# A nanobody against a Kingella DUF1311 protein

A phenylalanine flanked by acidic residues stands out on one helix of the target, a DUF1311 domain-containing protein from Kingella. Neighbouring helices add glutamines and more aromatic rings to the site.

Target sequence: MKKRATIALVFALIAGSAQANTPAAESEYDPRDYPKMTQCFNAAEQANNGILADFDAQDCYQDEISRQEKRMNAALAKLNARKPAQKAQLKREQARWLNKRKADSDKEFEGPATNGYGVMLKMTADRADALEKRLAR

Starting nanobody: QVQLQESGGGLVQAGGSLRLSCAASGSISDDAYVTWYRQAPGKQREWVATMLTDGRGSYASSVEGRFTLSRDNAKNTVYLQMNSLKPEDTAVYYCNLFQGSKSYWGQGTQVTVSS

All structures and effects described here were predicted by computation at the binding interface, not measured. Numbering runs sequentially along each chain, without an antibody scheme. Each mutant was made from, and compared with, the working design, the best nanobody so far.

## CDR1 and CDR2 at the target's Phe109

Y33R+L52Y made predicted affinity much lower. The binder's Tyr33 had hydrogen-bonded to the target's Asp106 and packed against Asp106, Phe109 and Met120, while binder Leu52 touched Phe109. The mutant could not be placed reliably, perhaps because both partners of Phe109 changed together.

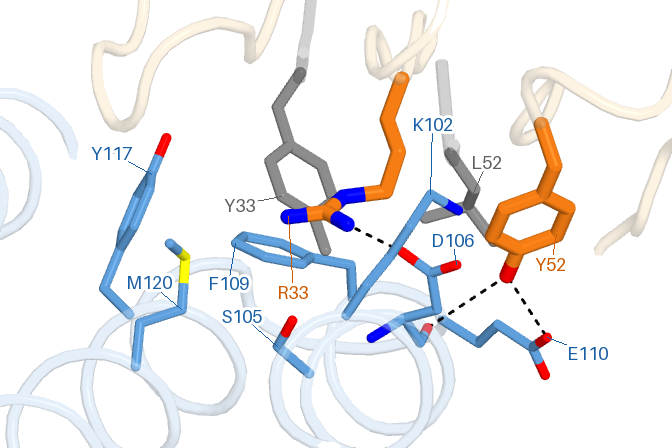
Y33R+L52Y near target Asp106, Phe109 and Met120, with old side chains gray, new ones orange and target residues blue. In every panel, a dashed line is a polar contact in that particular model; some don't hold up in repeat predictions, and the text doesn't count them.

## CDR3 along the Gln62–Glu69 helix, with CDR2 alongside

With K102E, predicted affinity increased. The binder's Lys102 had no stable partner, and glutamate only grazed target Ser66, so the contacts did not explain the gain. This mutant became the working design.

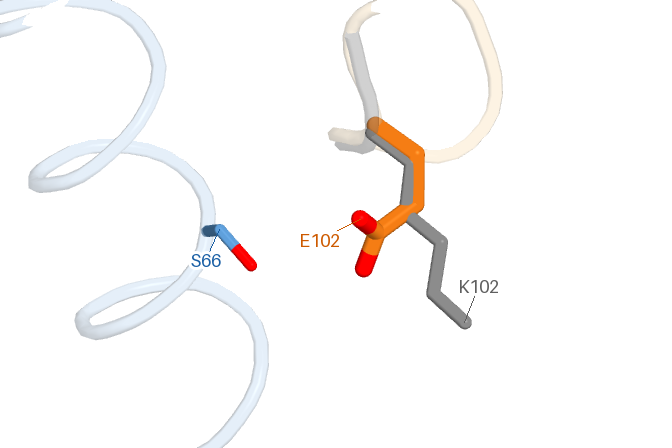
K102E beside target Ser66.

D54V+S101Y sharply decreased predicted affinity. Valine removed a close like-charge pairing between binder Asp54 and target Asp106, but made no lasting contact. Tyrosine still packed on target Ser66 and Glu69, trading serine's hydrogen bond to Glu69 for one to target Arg101. Binder Tyr33 and Thr53 both lost contacts with Asp106, a possible cost of either mutation.

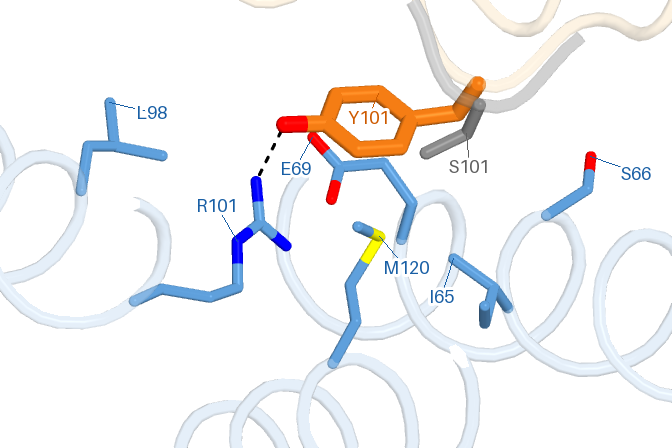
S101Y among target Ser66, Glu69 and Arg101.

Predicted affinity was lower for S101R. Arginine kept the backbone hydrogen bond to target Ser66 but lost serine's side-chain contacts and, despite its charge, formed no salt bridge with target Glu69.

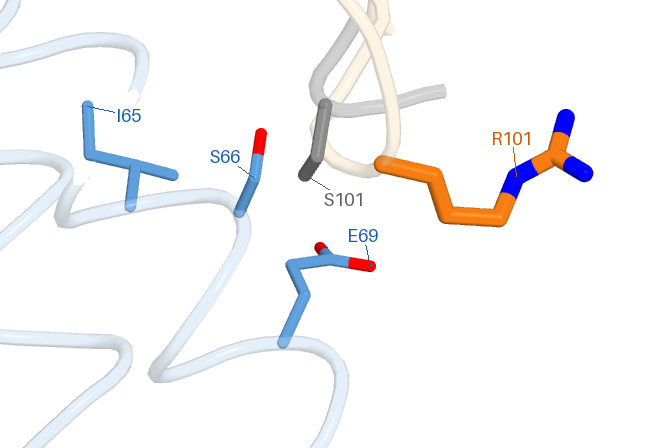
S101R near target Ser66 and Glu69.

S103Y also decreased predicted affinity. Binder Ser103 had hydrogen-bonded to target Gln62, whereas tyrosine packed on Gln62 and Asp63 and bonded to Asp63 instead. Binder Ser101 lost its bond to target Glu69 as well. The added packing apparently did not compensate.

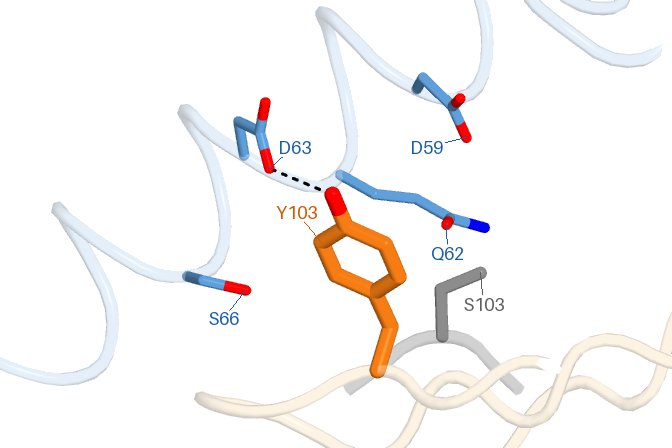
S103Y beside target Gln62 and Asp63.

F98H brought a steep decrease in predicted affinity. The binder's Phe98 had nestled among target Gln62, Ile65, Tyr117 and Met120, and with histidine no dependable complex emerged. A smaller, more polar ring probably suited this largely hydrophobic patch poorly.

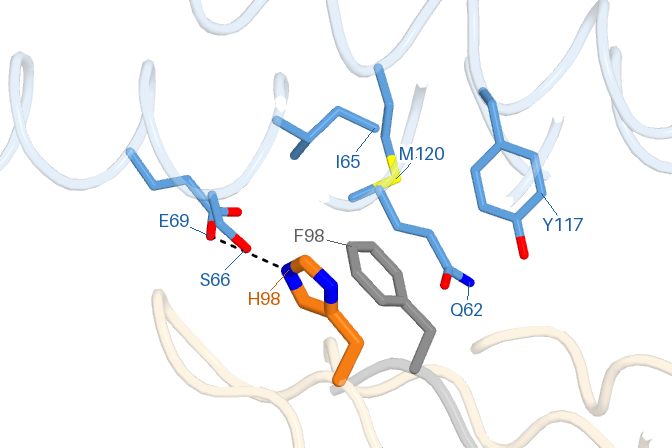
F98H among target Gln62, Ile65, Tyr117 and Met120.

S58N+S101G gave higher predicted affinity. Binder Ser58 had bonded to the backbone of target Phe109 and packed on Glu110, while asparagine only brushed Phe109, Glu110 and Gly111. Glycine retained just the backbone bond to target Ser66. Elsewhere, binder Asp31 gained a salt bridge with target Arg101, and binder Asp54 a backbone bond to target Asp106. Both had also appeared with S101R, so they could not by themselves explain the gain. The mutations were carried forward together, their separate effects unknown.

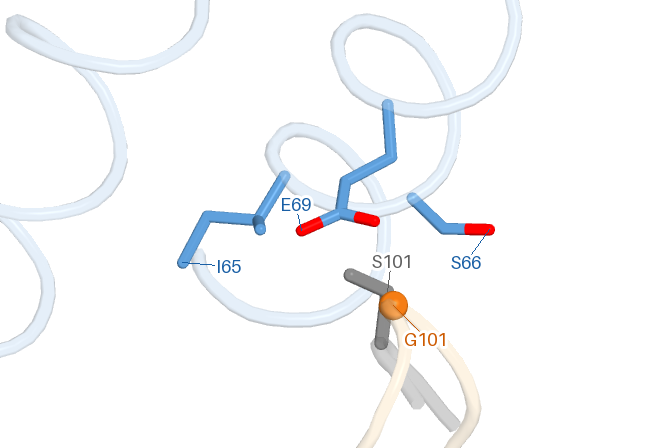
S101G beside target Ile65, Ser66 and Glu69.

Predicted affinity decreased with G101H. Histidine kept the bond to target Ser66 and added packing on Glu69, but binder Tyr33 exchanged its packing on target Asp106 and Met120 for Tyr117. Together with the tyrosine and arginine mutants, this suggested that bulk at binder position 101 was poorly accommodated.

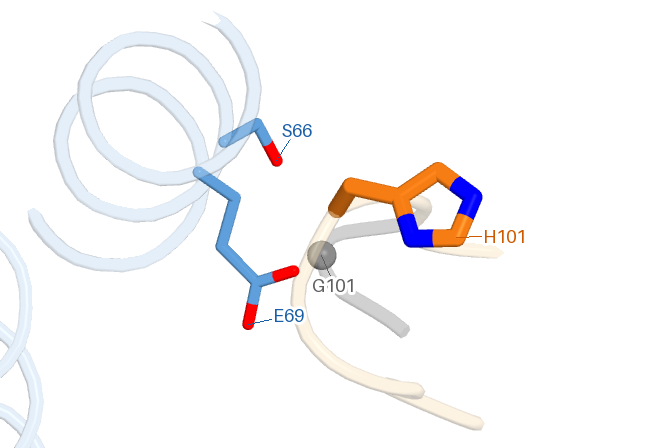
G101H beside target Ser66 and Glu69.

## Around the edges of the site

For R56L+N58I, predicted affinity was far lower. Binder Arg56 had been hydrogen-bonding to the backbone of target Asp106, and Asn58 had made only light contact. Leucine packed on target Asp106 and Phe109, and isoleucine on Phe109 and Tyr117, but the nanobody sat differently. Hydrophobic groups replacing polar ones may have favored a poorer arrangement.

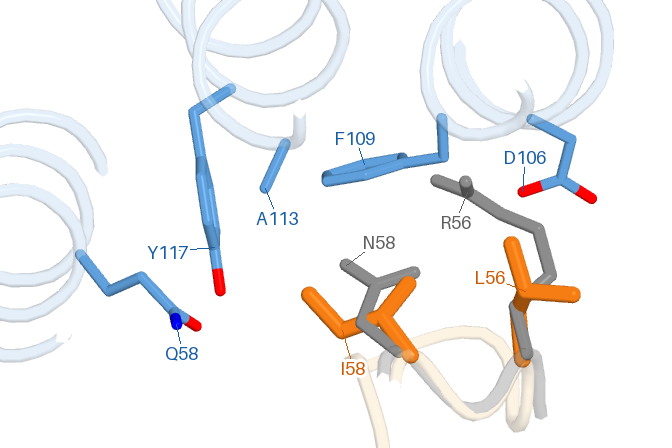
R56L+N58I near target Asp106, Phe109 and Tyr117, with the old binder laid onto the new pose.

D30Y+S103Y greatly decreased predicted affinity. It removed the side chains behind binder Asp30's salt bridge with target Lys102 and binder Ser103's hydrogen bond to target Gln62, and left the binding position uncertain. S103Y had already been unfavorable alone, so the share of D30Y was unclear.

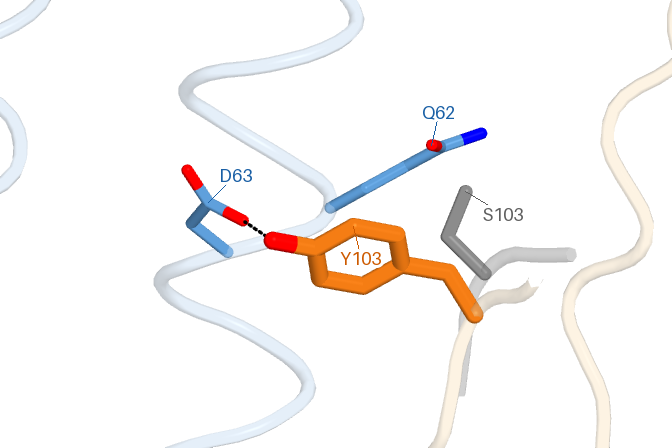
S103Y near target Gln62 and Asp63.

G100Q increased predicted affinity. Like glycine, glutamine scarcely reached target Glu69. Binder Thr53 gained packing on target Lys102, although binder Asp31 came close to the like-charged Glu69. The benefit may have been indirect, through the shape of CDR3, and Gln100 joined the working design.

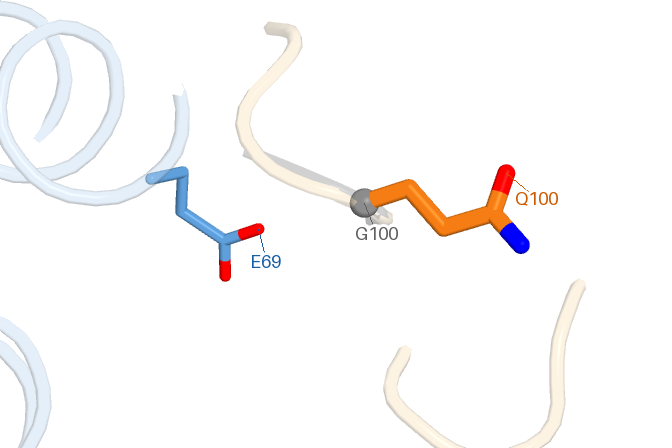
G100Q near target Glu69.

## Polar contacts at the target's Asp106, Gln58 and Gln62

Predicted affinity was much lower with T53N. Binder Thr53 had hydrogen-bonded to target Asp106 through both backbone and side chain. Asparagine still packed on target Lys102 and Asp106 but made neither bond, and binder Leu52 lost its packing on Asp106. Threonine's short hydroxyl-bearing side chain seemed better placed for that carboxylate.

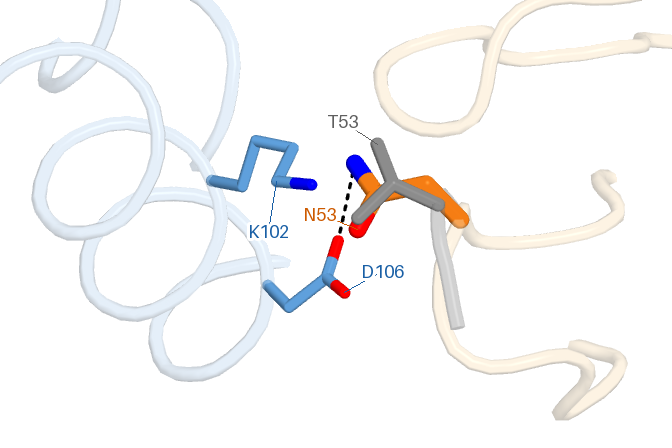
T53N against target Lys102 and Asp106.

Y33R+T35E led to lower predicted affinity. Arginine formed a salt bridge with target Asp106, bonded to Ser105 and still touched Phe109, but lacked tyrosine's packing on Asp106 and Met120. Glutamate bonded to target Gln58 and Tyr117, which threonine had hardly reached, while binder Tyr37 lost its own bond to Gln58. The new polar contacts apparently did not repay those displaced.

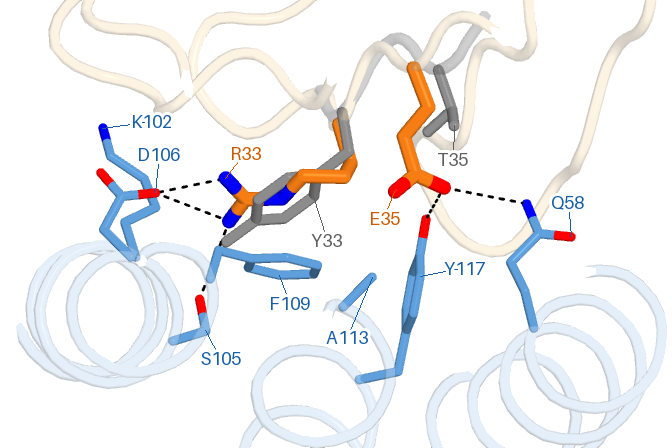
Y33R+T35E among target Gln58, Ser105, Asp106, Phe109 and Tyr117.

N96S produced a large decrease in predicted affinity. The binder's Asn96 had hydrogen-bonded to both Gln58 and Gln62 of the target. Serine held neither, probably being too short to bridge them.

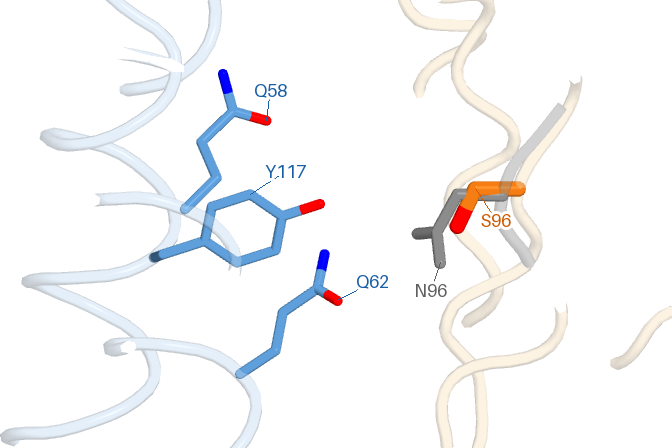
N96S near target Gln58 and Gln62.

When S103Y was made in this later working design, predicted affinity was far lower. Tyrosine again gave up serine's bond to target Gln62 for packing and a bond to Asp63. This time, binder Thr53 also lost its packing on target Lys102, and binder Asp54 its backbone bond to target Asp106, suggesting a disturbance reaching CDR2.

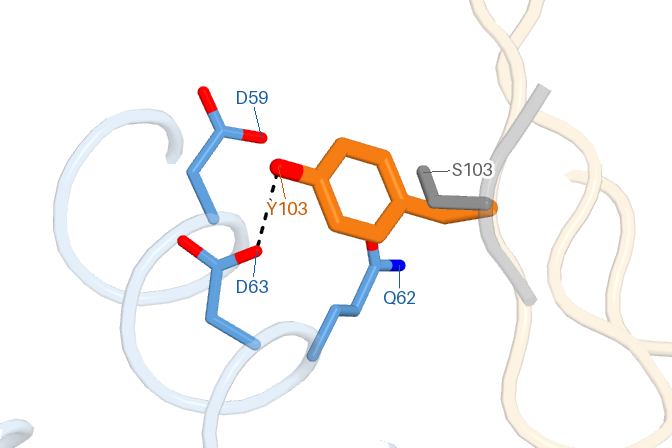
S103Y against target Gln62 and Asp63.

## The whole interface

The best design combined S58N+G100Q+S101G+K102E. Its predicted affinity was much higher than the starting nanobody's, and its interface was modelled with confidence.

Final nanobody: QVQLQESGGGLVQAGGSLRLSCAASGSISDDAYVTWYRQAPGKQREWVATMLTDGRGNYASSVEGRFTLSRDNAKNTVYLQMNSLKPEDTAVYYCNLFQQGESYWGQGTQVTVSS

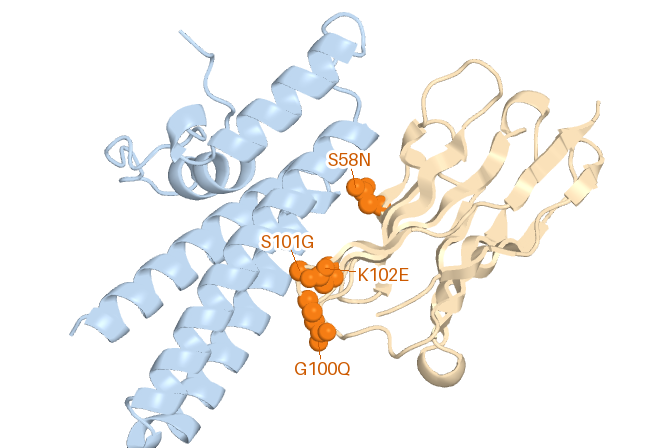
The final complex, with the target pale blue, the binder pale orange and side chains that differ from the start as orange spheres.

The predictions favored keeping the central contacts and adjusting their periphery. Binder Phe98 supplied a nonpolar ring for target Ile65, Tyr117 and Met120, while binder Tyr33 and Leu52 covered target Phe109. Polar partners appeared to need the right reach: binder Thr53 for target Asp106, binder Asn96 for target Gln58 and Gln62, and a small binder Ser103 for Gln62. Binder Tyr37, Arg45 and Trp105 packed on target Phe55, though none was tested.

At the periphery, the favored binder had Gln100, a small residue at 101, Glu102, and Asn58, which in the final model bonded to the backbone of target Phe109 and Gly111. The predictions argued against bulk at binder positions 101 and 103, histidine at 98, asparagine at 53, serine at 96, and paired hydrophobic replacements at 56 and 58.